# Nanobody design against a bacterial four-helix bundle protein

The target is a bacterial four-helix bundle protein.

Target sequence: MNTVRSYKDLIVWQKSIDLVVLVYAATKQFPSDERFGLSSQMQRASVSIAANIAEGHGRGTRSDYAHFLDMANGSVAEVETILTIARKLSHCSSEQCSTIEKQLSEIGKMLGVLRAKLRPRA

Starting nanobody, numbered sequentially along the chain: EVQLVESGGGLVQAGGSLRLSCAASGSGDSILYMGWYRQAPGKQRVVVASIFDDGSAYYSNSVKGRFTISRDNAKNTVYLQMNSLKPEDTAVYYCWLEDLDLISYWGQGTQVTVSS

Co-folded model of the target and the binder:
């Protein structure tokens, strides 16, 4: 029983969805002045991680998948940057920030392995 | 053509352990990653664990800390060590791989039943 499966079966996608939920929970506690600033930026970047994984896999070619995983990896860096700023501004507790950092690191490692495997060596 | 053969399922009491194995044939070096999924009665099939050829392993939150996935690259075999089993782990466990062309292959499944 061999079938082509959807991106929803990918552990990297599932963990990226979990990250989005963590980001939304944390950004709800940011000061209201950040509603259209860091909160909005962090939320959009976290959604982009999951969305790029799904779109790349859904395109169905190795080359397209690798390209969209590059964009997902860029969004990981964006979330990490915004989280670093939020920590320095004391917008989130050390515990919340650490939880998100651990999830980002795991997703980033999975993206790295996938990207390396899907691209020819230079 | 890729073929996957699972073994190691069975009946075990809660708190017990089982080790599943899955041998892959016909894949050569085209594997992207391998893993285990499970399907409980009346539920959708969900990922349990994945492993890459460099040995990097990733787990769903429901099994993290209790299950360990490993791989023997020489035998093209993946293992799932399941410890501290709970009745909620009762399911058909499927071996799975995805190749570099994003084609998924599934085993026939092995039943794991955890009784209280």
């Amino acid at each position: 029983m061999n079938t082509v499966r959807s991106y929803k079966d990918l552990i990297v996608w599932q963990k990226s969805i979990d990250l989005v939920v963590l980001v939304y929970a944390a950004t709800k506690q940011f000061p209201s002045d950040e509603r259209f600033g860091l909160s909005s930026q962090m939320q959009r970047a976290s959604v982009s991680i999951a969305a790029n994984i799904a779109e790349g896999h859904g395109r169905g070619t190795r080359s397209d998948y690798a390209h969209f995983l590059d964009m997902a990896n860029g969004s990981v860096a964006e979330v990490e940057t915004i989280l670093t700023i939020a920590r320095k501004l004391s917008h989130c507790s050390s515990e919340q920030c650490s939880t998100i950092e651990k999830q980002l690191s795991e997703i980033g490692k999975m993206l790295g392995v996938l990207r390396a495997k899907l691209r020819p060596r230079a | 053509e890729v073929q996957l053969v699972e073994s190691g399922g069975g009946l075990v009491q809660a708190g017990g352990s089982l080790r599943l194995s899955c041998a892959a044939s016909g894949s050569g070096d085209s594997i992207l990653y391998m893993g285990w999924y499970r399907q409980a009665p009346g539920k959708q099939r969900v990922v349990v664990a994945s492993i890459f050829d460099d040995g990097s392993a990733y787990y769903s939150n429901s099994v993290k800390g209790r299950f360990t996935i490993s791989r023997d690259n020489a035998k093209n075999t993946v293992y799932l060590q399941m410890n501290s089993l709970k009745p909620e782990d009762t399911a058909v466990y499927y071996c799975w791989l995805e190749d570099l062309d994003l084609i998924s292959y599934w085993g026939q499944g092995t039943q794991v039943t955890v009784s209280s």

All structures and binding effects described here are computed predictions, and none has been measured.

## CDR3 and the target's N terminus

The first round makes the substitution Y105F, and the predicted verdict is neutral for binding. Tyr105 in the binder's CDR3 only grazes target Asn2, as does Phe, so the hydroxyl appears dispensable. The starting design remains the baseline.

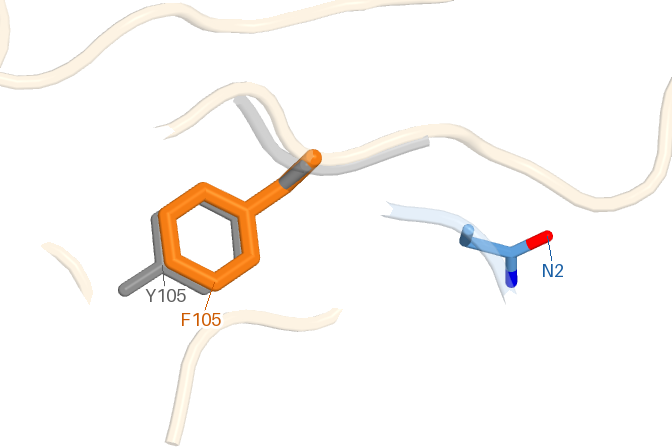
Y105F near target Asn2, with the old side chain in gray, the new one in orange and target residues in blue. The close-ups each come from a single predicted structure, whose polar contacts are dashed; some don't hold up in repeat predictions, and the text doesn't count them.

Predicted binding after S104E is much weaker. Binder Ser104 lies lightly against target Asn2, Thr3, Val4 and Arg5, and with Glu there the model cannot place the nanobody reliably. Although Arg5 offers an opposite charge, there may be too little room for a longer side chain.

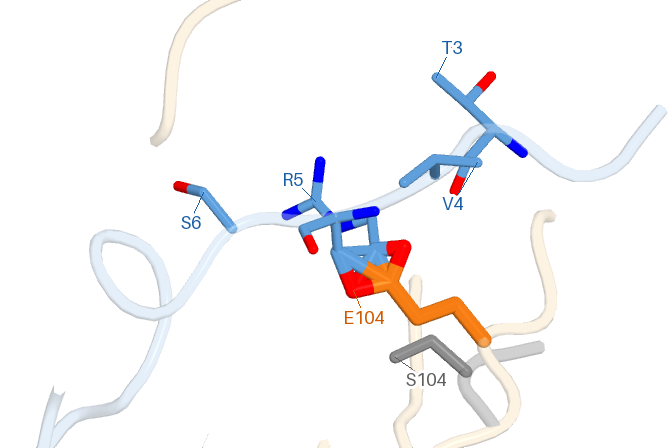
S104E with target Thr3, Val4, Arg5 and Ser6.

It would seem that Y105H leaves predicted affinity about where it was. His gives up the faint touch on target Asn2, while elsewhere binder Asp53 gains packing against target Lys117. Position 105 appears to contribute little, and the baseline stands.

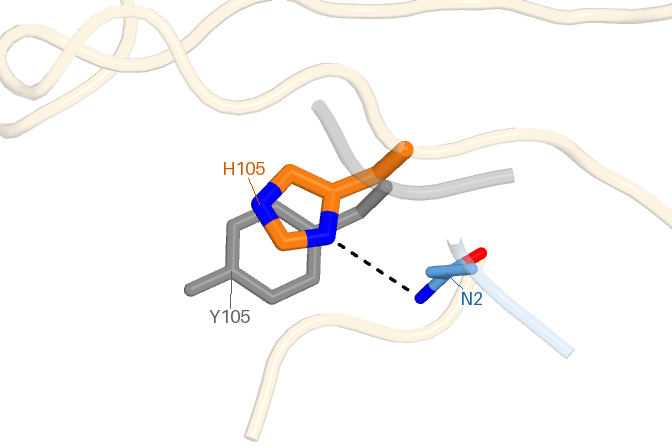
Y105H near target Asn2.

## CDR2 and the target's C-terminal helix

The next substitution, D53W, is computed to be strongly destabilizing for binding. Asp53 in CDR2 forms a salt bridge with target Lys117, whereas the Trp variant has no dependable binding mode. Either the lost charge or the added bulk could be responsible.

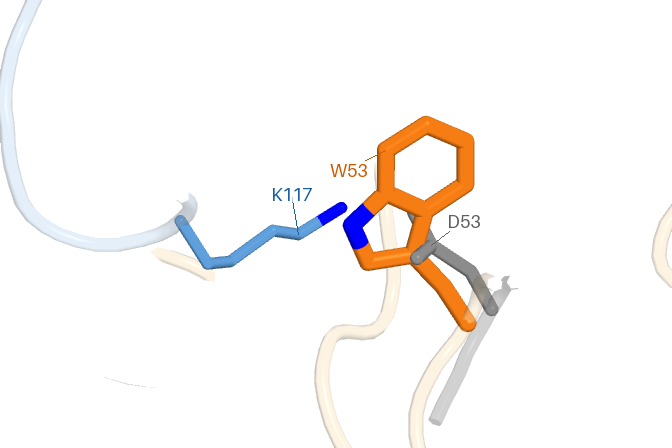
D53W, laid onto the baseline pose, with target Lys117.

Binding after Y58L is predicted to be weaker. Binder Tyr58 rests against target Ile11, Glu106 and Met110. Leu keeps the two hydrophobic partners but loses Glu106, suggesting that greasiness alone cannot replace the ring's reach. Tyr stays.

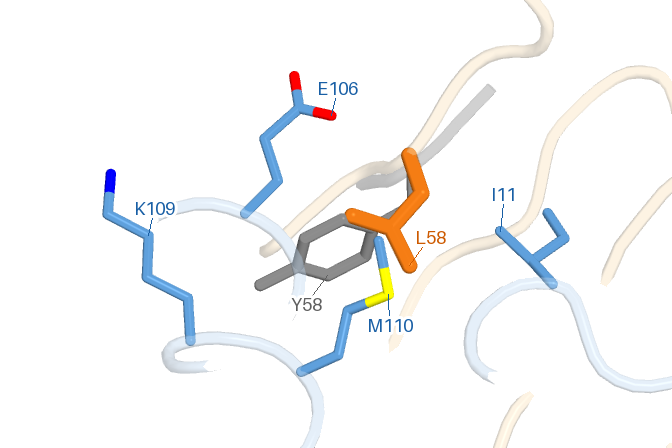
Y58L with target Ile11, Glu106, Lys109 and Met110.

S56F appears to leave modelled affinity far lower. Binder Ser56 just brushes target Val113, and Phe yields no trustworthy complex. A ring might seem a good partner for valine, but the gap is perhaps too narrow.

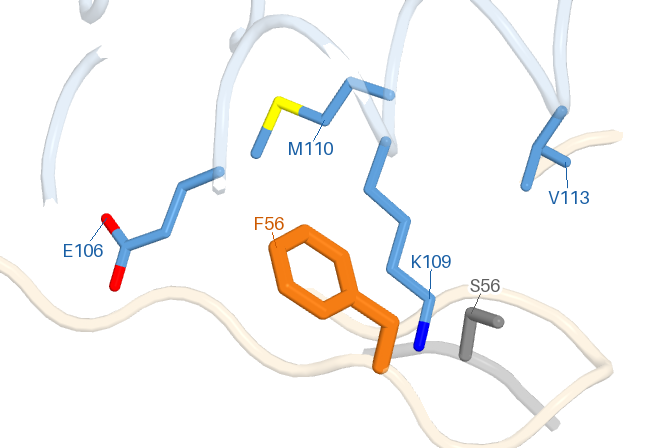
S56F with target Glu106, Lys109, Met110 and Val113.

For D53G, the predicted verdict is stabilizing, and this variant becomes the baseline. The salt bridge to target Lys117 disappears, and Gly only skims target Val113. Elsewhere, binder Tyr33 gains packing on target Leu10 and binder Phe52 on target Ile11 and Met110, while binder Leu102 loses its packing on target His57.

Glycine's small size and backbone freedom may let the neighboring aromatics settle onto the hydrophobic surface, outweighing an exposed ion pair. Since Gly and Trp both remove the charge, bulk is now the likelier problem with D53W.

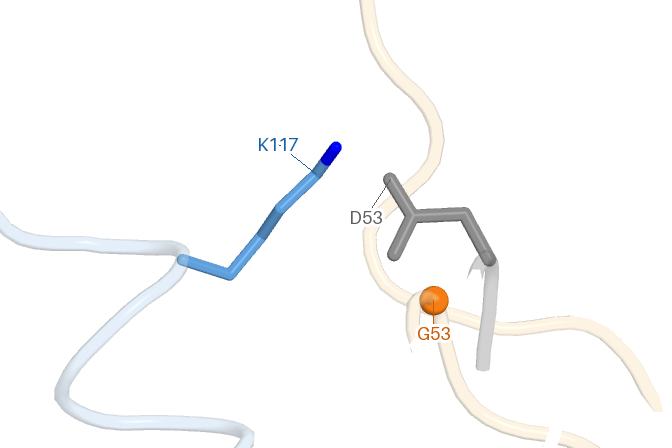
D53G with target Lys117.

## The surfaces around target His57 and Val113

Modelled binding after E98S is far weaker. Glu98 in the binder's CDR3 hydrogen-bonds to target His57 and lies against it. With Ser, which is uncharged and probably too short to reach, no convincing arrangement emerges.

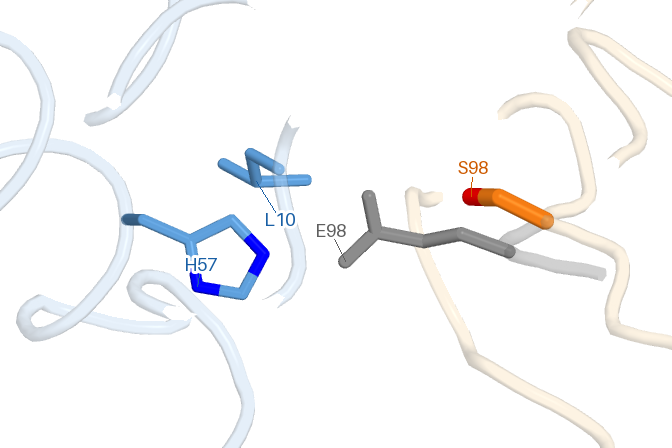
E98S, laid onto the baseline pose, with target Leu10 and His57.

It would seem that S56R lowers predicted affinity sharply. The binder's light contact with target Val113 gives way to an uncertain pose. Repulsion from target Lys109 could contribute, but crowding is the simpler inference because it also covers uncharged Phe.

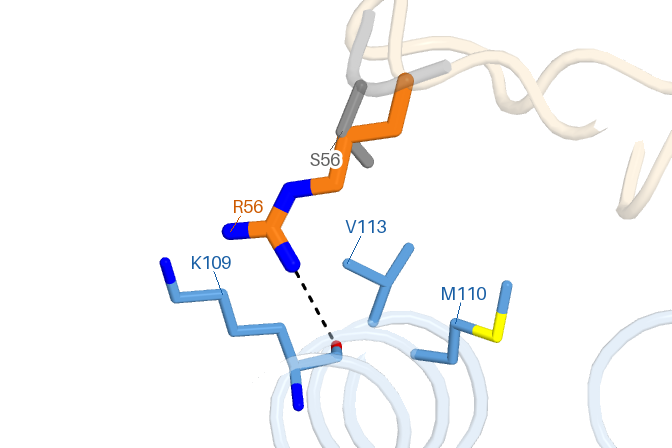
S56R with target Lys109, Met110 and Val113.

The following round tries E98K, which is predicted to be heavily destabilizing. Lys has the length that Ser lacks, yet the model again cannot settle on a complex. Reversing the charge removes the carboxylate, a good hydrogen-bond acceptor for target His57, so reach alone seems insufficient.

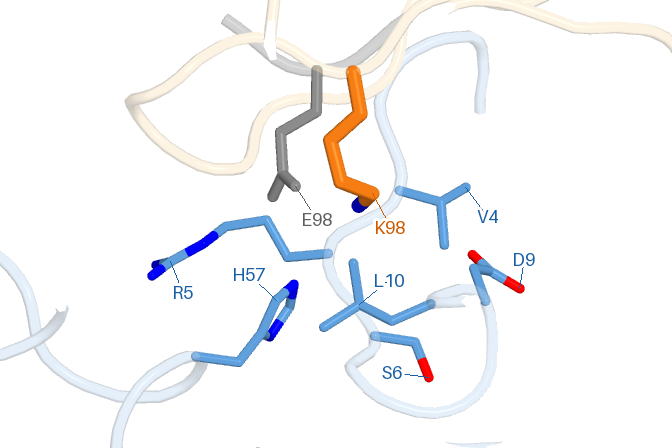
E98K with target Val4, Arg5, Ser6, Asp9, Leu10 and His57.

Binding after D54V is expected to be much weaker. Asp54 in CDR2 sits against target Val113, but hydrophobic Val leaves the docking unresolved. The contacts do not explain this; possibly a β-branched residue suits the loop's turn poorly.

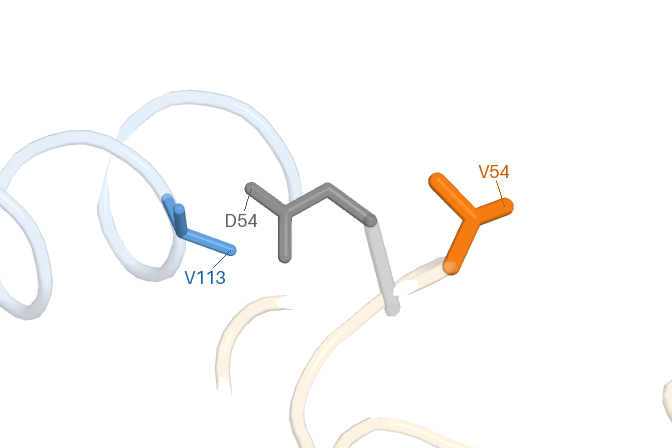
D54V, laid onto the baseline pose, with target Val113.

## The patch around target Ile11 and Met110

Y58W seems to leave computed affinity far lower. Binder Tyr58 spans target Ile11, Glu106 and Met110, while the Trp variant cannot be positioned with confidence. The wider indole may overfill this site.

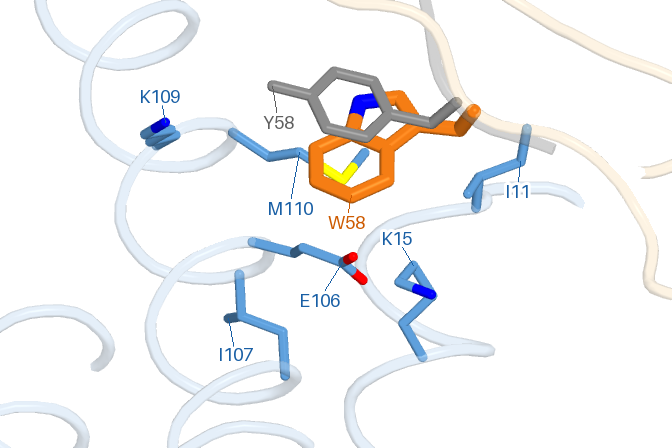
Y58W with target Ile11, Lys15, Glu106, Ile107, Lys109 and Met110.

With Y58S, the predicted verdict is strongly destabilizing. Ser keeps a hydroxyl but discards the ring that covers target Ile11 and Met110, and no reliable pose results. Together, Leu, Trp and Ser suggest that this site selects for the size and shape of Tyr.

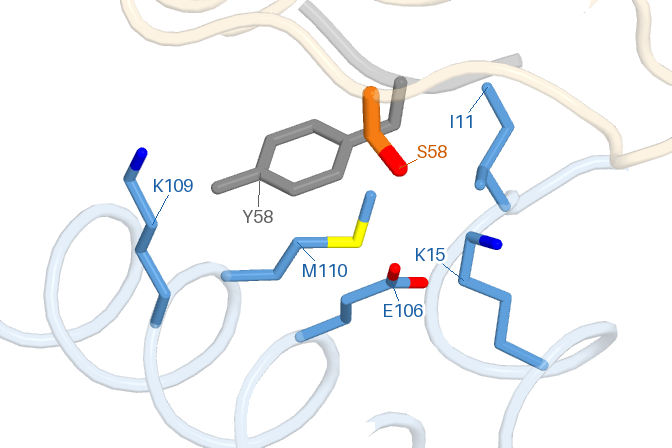
Y58S with target Ile11, Lys15, Glu106, Lys109 and Met110.

## CDR1 and CDR3 across the helices

Predicted binding after L100F is far weaker. Leu100 in CDR3 nestles against target Arg62 and Lys117, whose long aliphatic stems can suit a hydrophobic partner. Phe leaves the complex poorly defined, perhaps because a larger, rigid ring does not fit between them.

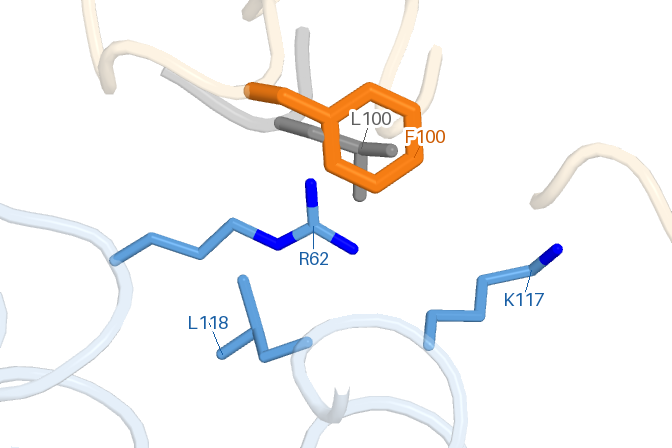
L100F with target Arg62, Lys117 and Leu118.

It would seem that Y33F raises predicted affinity, and it joins D53G in the baseline. Tyr33 in CDR1 contacts target Leu10 and Leu114. Phe keeps only Leu10, while binder Trp96 gains packing on target Asp9. The contacts alone do not clearly explain the gain, but removing the hydroxyl may spare the cost of burying a polar group among leucines.

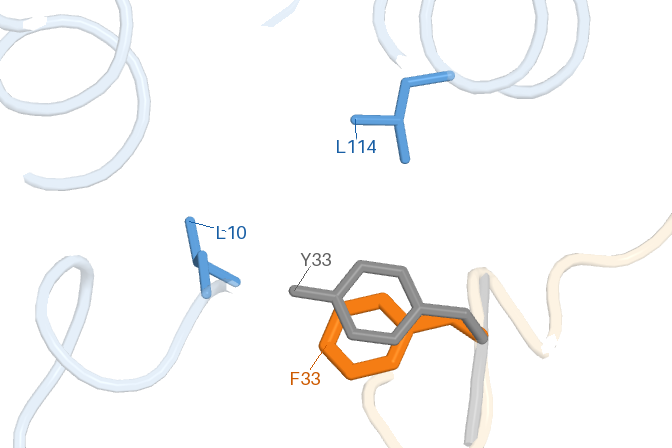
Y33F with target Leu10 and Leu114.

The substitution E98Y is modelled as strongly destabilizing, and the baseline keeps Glu. Tyr could in principle stack on target His57 or hydrogen-bond to it, but no credible complex forms. Ser, Lys and Tyr all lack Glu's carboxylate, which points to that group as the important feature.

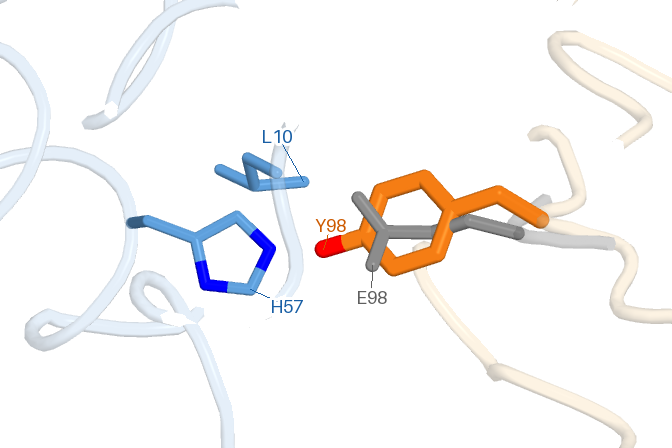
E98Y, laid onto the baseline pose, with target Leu10 and His57.

## The resulting interface

The best design carries Y33F and D53G. It is predicted to bind far better than the starting nanobody, although its modelled interface is only moderately confident.

Final sequence: EVQLVESGGGLVQAGGSLRLSCAASGSGDSILFMGWYRQAPGKQRVVVASIFGDGSAYYSNSVKGRFTISRDNAKNTVYLQMNSLKPEDTAVYYCWLEDLDLISYWGQGTQVTVSS

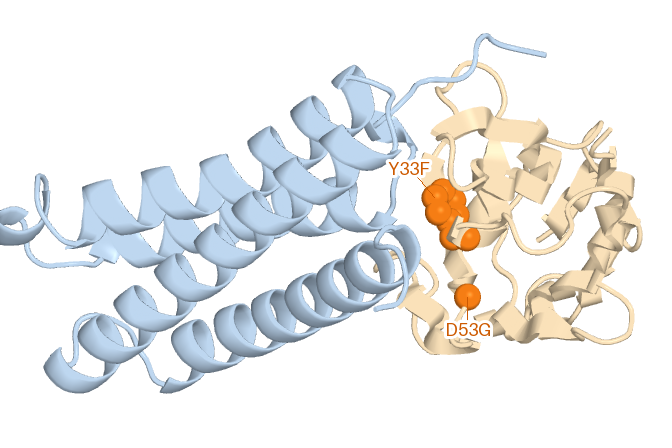
The whole final complex, with the target in pale blue, the binder in pale orange and side chains that differ from the start as orange spheres.

## What the target wants from a binder

The predictions favor well-fitted hydrophobic cover for target Leu10, Ile11, Met110, Val113 and Leu114. On the binder, that means Phe rather than Tyr at 33, Tyr at 58, and Gly at 53 beside the broadly packed Phe52. They also favor Glu98 as the partner for target His57, and Leu100 against target Arg62 and Lys117.

Other binder contacts are untested by substitution. Like Phe52, Leu32 covers the C-terminal helix, at target Leu114, Lys117 and Leu118, while Leu102 meets target His57, Gly60 and Tyr65. Binder Tyr37 hydrogen-bonds to the backbone of target Asp9, and the backbone of binder Tyr59 to target Lys15. Binder Lys64 pairs with target Glu106 but sits near the like charge of Lys15.

The predictions argue against added bulk at binder positions 53, 56, 58 and 100, smaller residues at 58, Val in place of Asp54, and Glu in place of Ser104. Light contact does not imply spare room: position 105 tolerates other rings, but Ser56 and Ser104 accept none of the larger residues tried. Nor is every ion pair worth keeping, since the models favor closer hydrophobic packing over the salt bridge to target Lys117.